# Side-chain swaps in a minibinder against a HigA antitoxin

The target is a HigA family addiction module antitoxin from Micrococcales.

Target sequence: MNGFGITQNKLAVSIGVPPRRINEIVHGKRAITADTALRLGRYFGIDPQSWLNLQAHYELVLAEDRIAEKLAAITPLKVD

Starting binder: SMEEAAMIIPKIKELIRRYRGKELINAFKELAREYGLKVQLIEDDDGTAMVYLASENLRALIIINPEGRAINLGATIRPPQ

Here is the predicted structure of the unmutated complex.
């Protein structure tokens, strides 16, 4: 159980990363790396793969919009 | 149960699409009341927040930016121990 007011700075200390890293992640200025996903996963009891899967999906969606014409110019490899 | 936990994750994603800011945080609190989840807010002075939702079978963390938009979600369904 627990009432606890955890700050983002205390979170950073607890998982052994610089507080600036947490700040940049929550502001959307920094992607969650594998190292950070592992540390957050250990602390919160969350599979680190879930962070990376969601992040990868979002990055694909954005990239697809940016390069739609370049993608359309690629002819798929023919497989019969 | 694990089945109930699996139903909660899509509900979290729906709330993320529908709400921003305080309305989103309140929606997570209501979801938590509905399913008996613990809620922990990890906030900062700049308007950012992390929302931790937990039960026996679920761990989830939602990251909310200063504009009140969820920008990341991690979630795990846990078997009973």
């Amino acid at each position: 159980m627990n009432g606890f007011g955890i700050t983002q700075n205390k979170l950073a200390v607890s998982i052994g990363v610089p507080p600036r890293r947490i700040n940049e992640i929550v502001h959307g200025k920094r992607a969650i790396t594998a190292d950070t996903a592992l540390r957050l996963g250990r602390y919160f009891g969350i599979d680190p793969q879930s962070w990376l899967n969601l992040q990868a999906h979002y990055e694909l969606v954005l990239a697809e919009d940016r390069i739609a014409e370049k993608l359309a110019a690629i002819t798929p490899l023919k497989v019969d | 149960s694990m089945e109930e936990a699996a139903m909660i994750i899509p509900k979290i994603k729906e709330l993320i699409r529908r709400y921003r800011g305080k309305e989103l945080i309140n929606a997570f609190k209501e979801l938590a009341r509905e399913y008996g989840l613990k809620v922990q807010l990890i906030e900062d002075d700049d308007g950012t927040a992390m929302v931790y939702l937990a039960s026996e079978n679920l761990r989830a963390l939602i990251i909310i930016n200063p504009e009140g938009r969820a920008i990341n979600l991690g979630a795990t369904i846990r078997p009973p121990q």

All structures and outcomes here come from computation, and none is a measurement.

## The face of the binder's sheet

With the starting binder as the template, what is the expected affinity change for Y to D at position 52, I to F at 71 and T to G at 76?

Prediction: A large decrease, with no reliable pose. In the template, binder Y52 packs against target F44 and hydrogen-bonds to its backbone, binder I71 meets target V26, and binder T76 holds target I46 and D47. Losing the ring at 52 and the side chain at 76 may strip away useful packing.

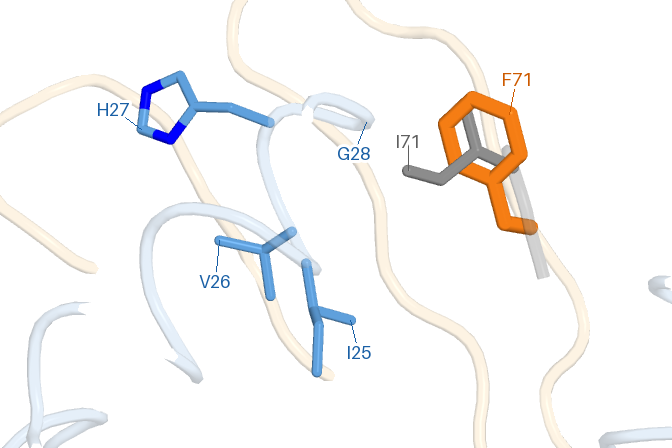
I to F at 71 near target V26 and H27, with the variant laid onto the template's pose (old side chain gray, new orange, target residues blue). Only one of the repeated predictions is pictured each time, with dashes for its possible hydrogen bonds; a bond that most other predictions lack is treated as absent in the text.

Can you tell me whether A to R at position 60 and N to I at 72 affect binding?

Prediction: They seem to: binding weakens sharply, and the pose becomes uncertain. Binder A60 only grazes target I46, and binder N72 grazes target I32, W51 and Q55. Such light contacts do not explain the loss.

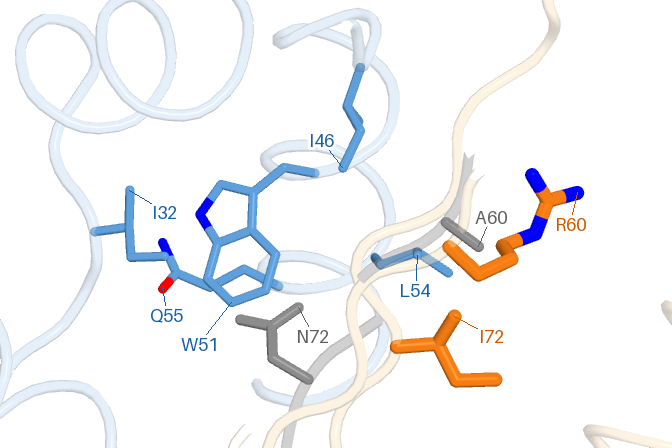
A to R at 60 and N to I at 72, with target I32, I46 and W51.

Do L to Y at position 41, N to F at 72 and R to T at 78 help or hurt?

Prediction: They hurt, leaving no dependable pose. All the original side chains are marginal to the interface, with binder L41 brushing target I6 and binder R78 brushing target G45. A hydrophobic residue at 72 again accompanies a loss, though never as the only swap.

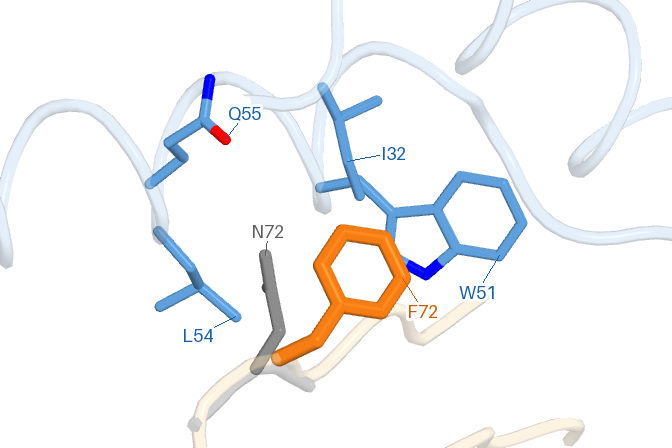
N to F at 72 beside target I32, W51 and L54.

How is affinity expected to change with D to Y at position 46, G to W at 74 and T to H at 76?

Prediction: It falls steeply, and the binder cannot be placed with confidence. The swaps remove binder D46, which hydrogen-bonds to target H27, and binder T76, which bonds to the backbone of target D47. Tryptophan may also be too bulky where binder G74 lies near target I46, S50 and W51.

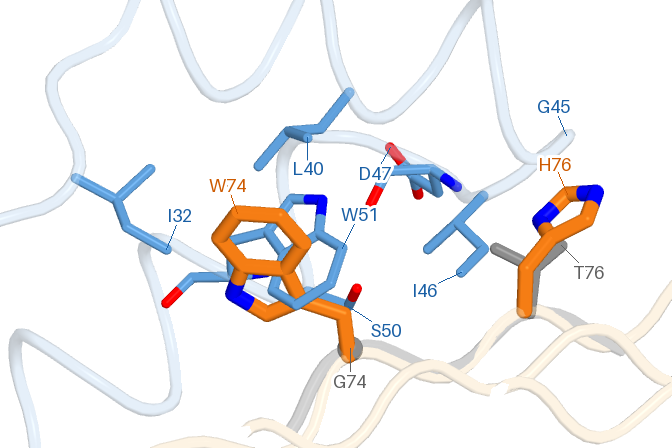
G to W at 74 and T to H at 76 near target I46, D47 and W51, with the variant laid onto the template's pose.

Is binding affected by K to Y at position 38, M to L at 50 and G to P at 74?

Prediction: Apparently so: it weakens, and no clear pose emerges. Binder K38 has no lasting target contact, but binder M50 packs against target L11 and V26, which branched leucine may fit less well. Proline at 74 could also distort the binder's fourth strand.

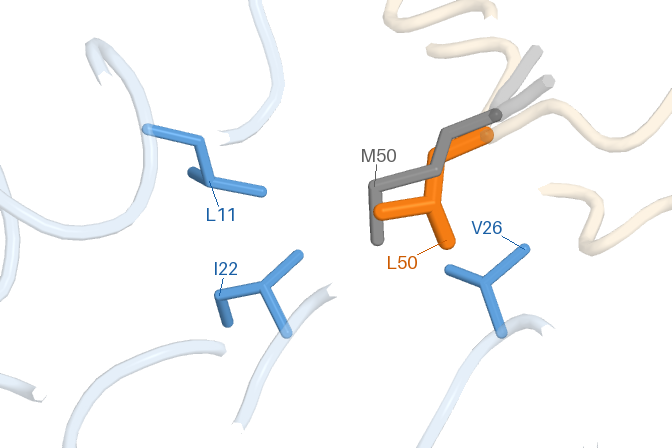
M to L at 50 facing target L11, I22 and V26.

## The fourth strand and the loop before it

Do K to E at position 38, P to D at 66 and G to A at 74 help or hurt?

Prediction: Neither, so the template stays. Binder A74 now packs against target S50 and W51, suggesting room for a methyl group. Binder D66 keeps proline's contact with target H27, and binder N65 joins it, but binder I71 leaves target V26. Position 38 still makes no steady contact.

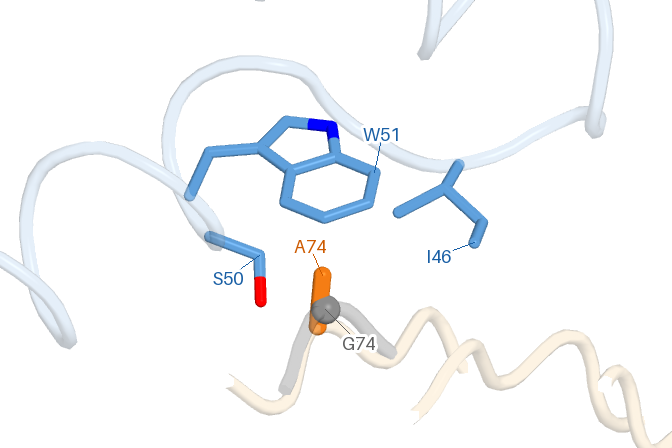
G to A at 74 beside target I46, S50 and W51.

What is the expected affinity change for E to H at position 43, N to V at 65 and A to S at 75?

Prediction: A decrease, without a trustworthy pose. Binder E43 skims target I6, T7 and Q8, and binder N65 skims target V26. Binder A75 hydrogen-bonds to target S50 through its backbone, which serine could also do. These contacts leave the cause unclear.

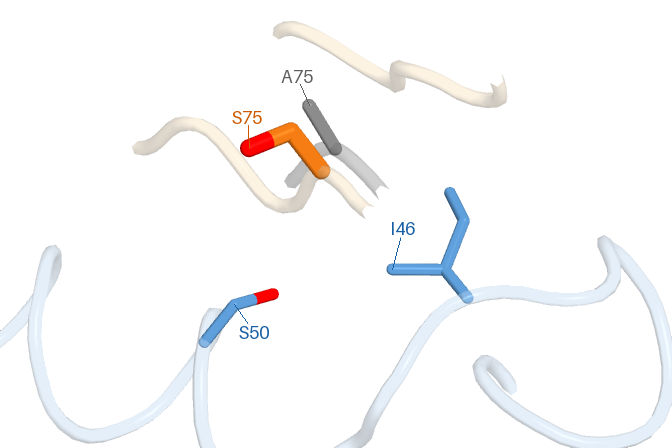
A to S at 75 near target I46 and S50.

Do N to D at position 72, G to N at 74 and T to I at 76 make a difference to binding?

Prediction: They seem to: it weakens greatly, and the pose is unresolved. Isoleucine keeps the branching of binder T76 but lacks its hydroxyl, a possible partner for the backbone of target D47. Asparagine may crowd position 74, and aspartate adds a charge near hydrophobic target I32 and W51.

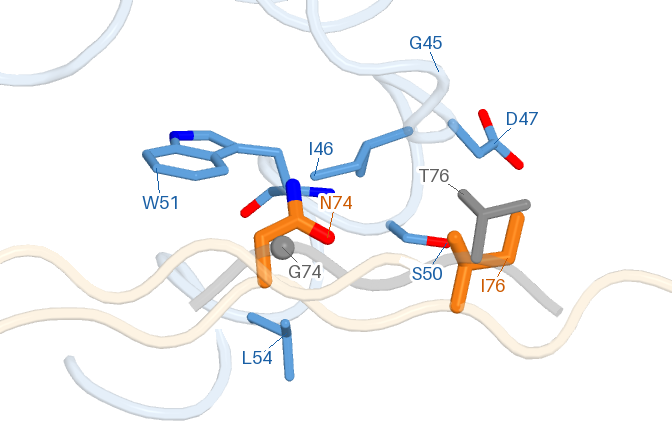
G to N at 74 and T to I at 76, with target I46, D47 and W51.

Do L to I at position 61, N to W at 65 and G to F at 74 help or hurt?

Prediction: They hurt badly, and no convincing pose remains. Binder L61 packs against the rings of target F44 and W51, a fit that isoleucine's earlier branch could disturb. The new aromatic side chains at 65 and 74 may also need more space than these lightly contacting sites offer.

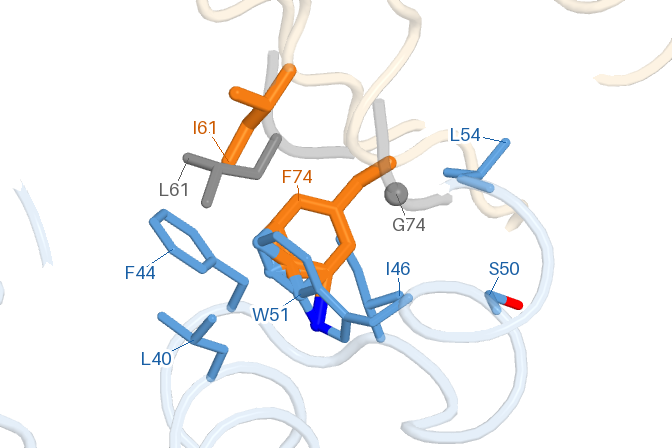
L to I at 61 and G to F at 74 among target F44, I46 and W51.

What should happen to affinity with K to E at position 38, L to M at 73 and A to S at 75?

Prediction: An increase, and this variant becomes the template. Binder L73 packs against target L54, whereas M73 lightly touches target S50, W51 and L54. Binder S75 retains the backbone bond to target S50, and binder E38 makes no steady contact. Nothing here clearly explains the gain. The swaps at 38 and 75 have already appeared in neutral and losing variants respectively, so their company seems to matter.

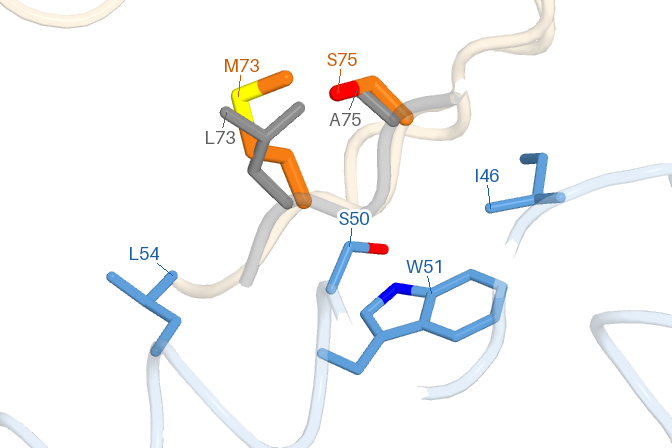
L to M at 73 and A to S at 75, with target S50, W51 and L54.

## The first three strands

Can you tell me whether Y to F at position 52 and I to M at 63 affect binding?

Prediction: They seem to: binding improves, and both swaps enter the template. Binder F52 gives up the hydrogen bond to target F44 but still packs against it. Binder I63 meets only target V26, while the longer, flexible M63 also reaches target I25 and W51, which may improve hydrophobic packing. Binder N65 gains target H27, and binder T76 stops packing against target D47.

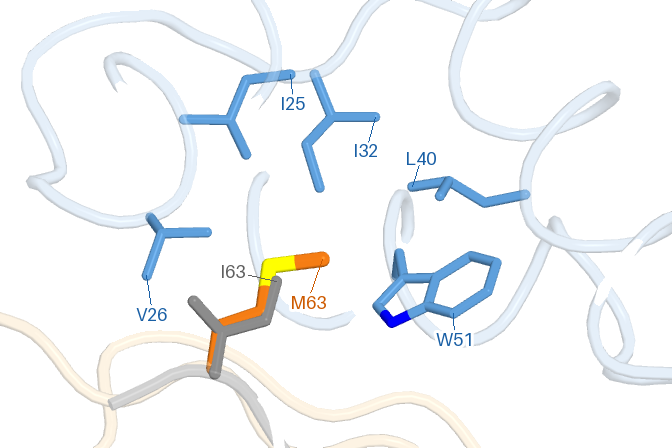
I to M at 63 among target I25, V26 and W51.

Do L to A at position 41 and I to L at 42 help or hurt?

Prediction: They hurt considerably. Binder I42 lies against target I6, T7, Q8 and F44, but L42 keeps only T7, and binder A41 loses leucine's faint contacts. New contacts from binder D44 to target G5 and Q8 do not compensate. Side-chain shape at 42 may matter, although the swap at 41 could also loosen the binder's fold.

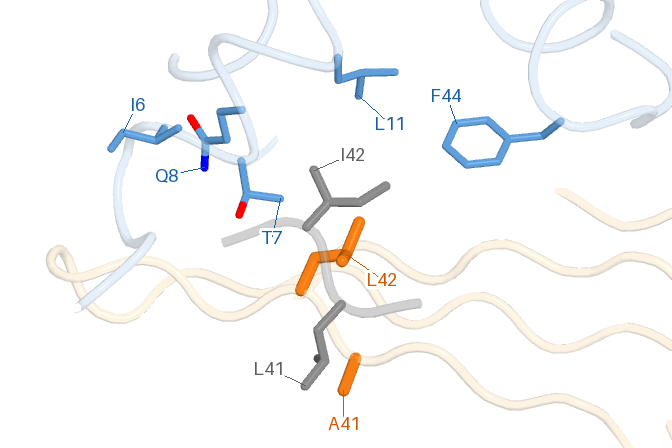
L to A at 41 and I to L at 42, with target I6, T7, Q8 and F44.

What is the expected affinity change for Q to H at position 40, L to N at 61 and N to K at 72?

Prediction: A decrease. Binder N61 keeps target W51 but loses F44, and its polar amide probably suits these rings poorly. Binder R59 and T76 both lose their packing against target I46. Binder K72 reaches target I25, I32 and the backbone of R30, and new backbone bonds form at target Q8, yet these are not enough. Position 40 stays peripheral.

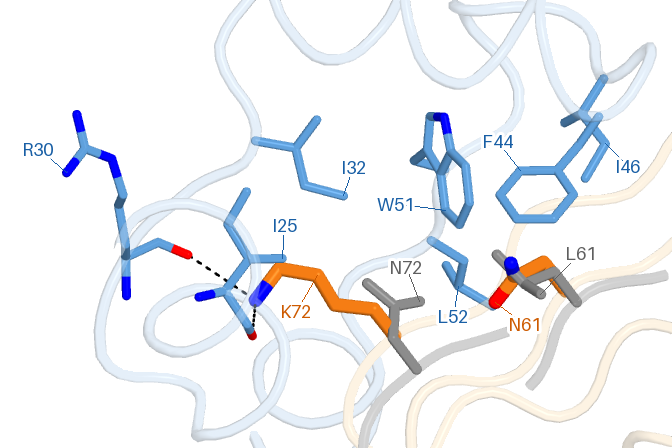
L to N at 61 and N to K at 72, with target R30, I32, F44 and W51.

Is binding affected by D to M at position 46, R to M at 59 and G to I at 74?

Prediction: It appears to be: it drops sharply, with no settled pose. Binder D46 hydrogen-bonds to target N23 and H27, while binder R59 bonds to the backbone of target F44 and packs against G45 and I46. Methionine is a poor substitute in such bonds, and isoleucine may crowd position 74.

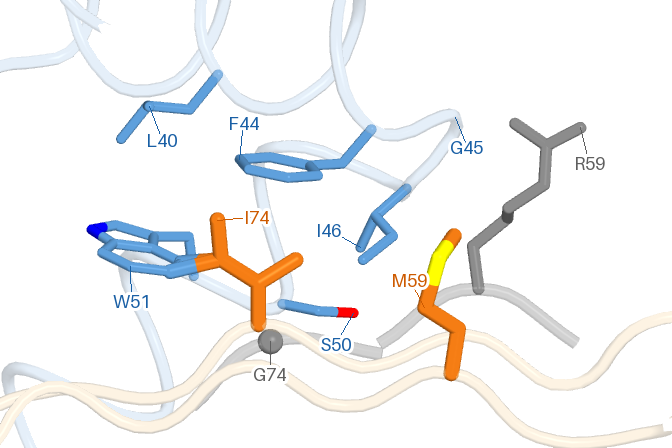
R to M at 59 and G to I at 74 near target F44, I46 and W51.

## Around target Q8, F44 and W51

Do D to E at position 44, P to D at 66 and A to I at 70 help or hurt?

Prediction: They help, and all carry forward into the template. Binder E44 trades aspartate's hydrogen bond to target N23 for one to the backbone of target Q8, perhaps through its longer reach. Binder D66 stays against target H27, and binder I70 has no steady contact. Binder N72 gains packing and a hydrogen bond with target W51, while binder I42, M63 and T76 each lose some packing. No swap can be credited alone.

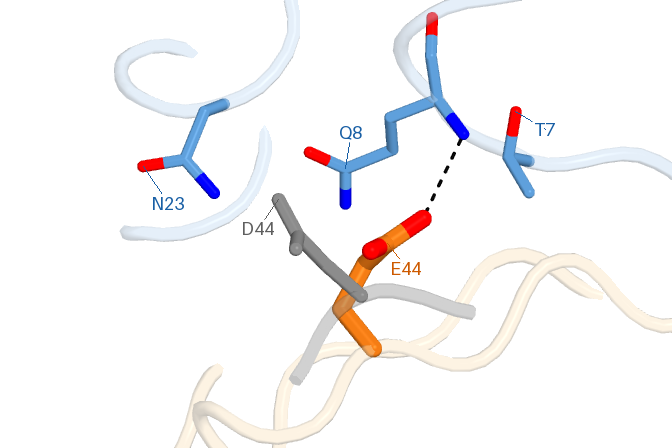
D to E at 44 beside target T7, Q8 and N23.

How is affinity expected to respond to A to V at position 49, F to L at 52 and R to N at 59?

Prediction: With a large decrease, and no credible pose. Binder F52 and R59 together cover target F44, G45 and I46, and smaller side chains may leave that patch poorly covered. Binder A49 only brushes target V26.

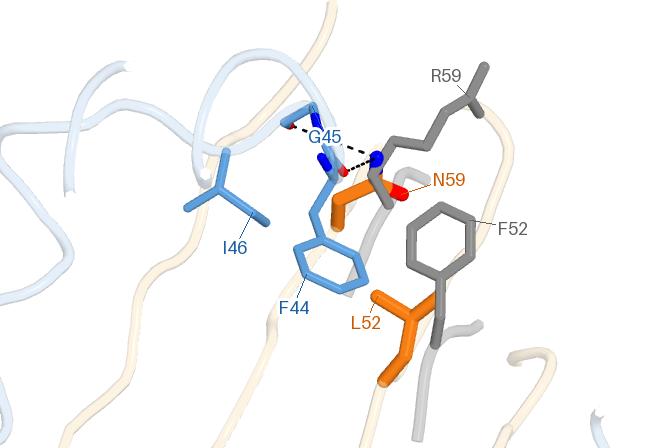
F to L at 52 and R to N at 59, with target F44, G45 and I46.

Can you tell me whether E to D at position 44, M to I at 63 and D to S at 66 affect binding?

Prediction: They seem to: binding weakens greatly. Binder D44 loses the bond to the backbone of target Q8, and binder S66 hardly reaches target H27. Binder I63 keeps target W51 and adds V26, so lost packing there is not the explanation. The result is consistent with a benefit from glutamate at 44, without isolating it.

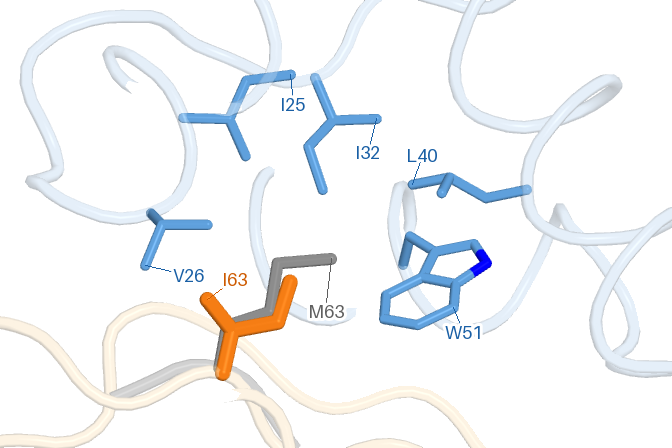
M to I at 63 near target I25, V26 and W51.

Do M to F at position 63 and M to L at 73 help or hurt?

Prediction: Neither, and the template is unchanged. Binder F63 adds target I25 and V26 to methionine's contact with W51, and binder L61 gains a backbone bond to target W51. Binder L73 touches the target as lightly as M73 does. Extra contacts evidently need not improve the modelled binding.

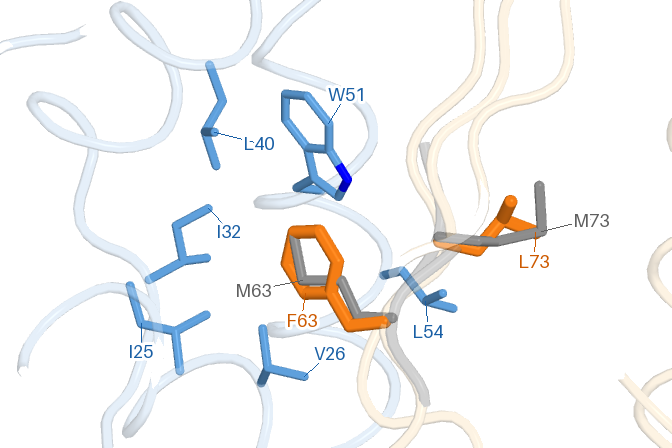
M to F at 63 and M to L at 73, with target I25, V26, W51 and L54.

What is the expected affinity change for N to K at position 72 and G to S at 74?

Prediction: A large decrease. Binder N72 packs against target W51 and bonds to its backbone, whereas K72 gives up both to lie against target I25 and I32. Binder S74 now meets target W51, and binder R78 bonds to the backbone of target G45, but neither makes up the loss. Every variant replacing N72 fares worse, suggesting that its short, neutral amide suits this spot.

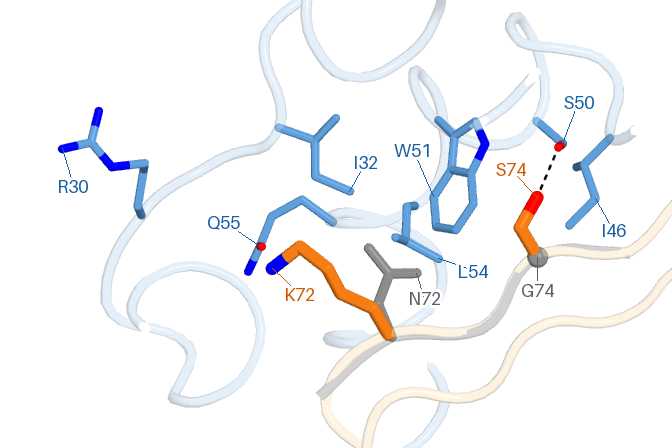
N to K at 72 and G to S at 74 near target I32, S50 and W51, with the template laid onto the variant's pose.

## The interface as a whole

The best design carries E38, E44, F52, M63, D66, I70, M73 and S75. It has a confidently modelled interface and is predicted to bind far better than the starting binder.

Final sequence: SMEEAAMIIPKIKELIRRYRGKELINAFKELAREYGLEVQLIEEDDGTAMVFLASENLRALIMINDEGRIINMGSTIRPPQ

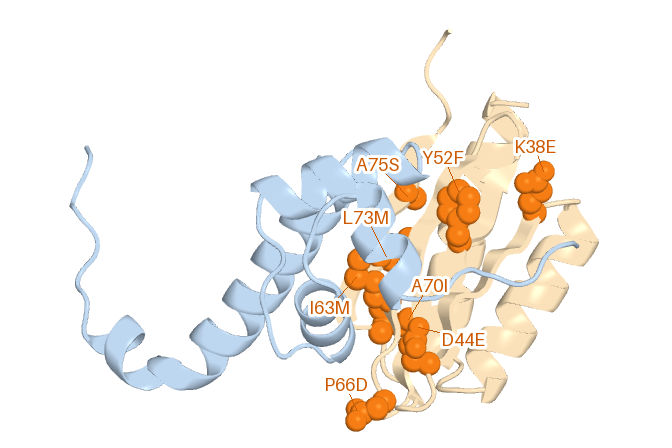
The final complex, with the target pale blue, the binder pale orange and side chains that differ from the start as orange spheres.

The predictions favor a hydrophobic sheet face: binder I42 against target I6, T7 and Q8, binder M50 against target L11 and V26, and binder F52 and L61 against target F44. Position 63 accepts methionine or phenylalanine beside target W51, and the long side chain of binder R59 covers target G45 and I46.

Around this core they favor well-placed hydrogen bonds: binder E44 and T48 to target Q8, binder D46 to target N23, binder N72 to target W51, the backbone of binder S75 to target S50, and binder T76 to target D47.

They disfavor anything larger than alanine at binder position 74, a polar residue at 61, a nonaromatic one at 52, and replacing I42, D46, R59, N72 or T76. Because every variant combines swaps, each of these preferences remains an inference.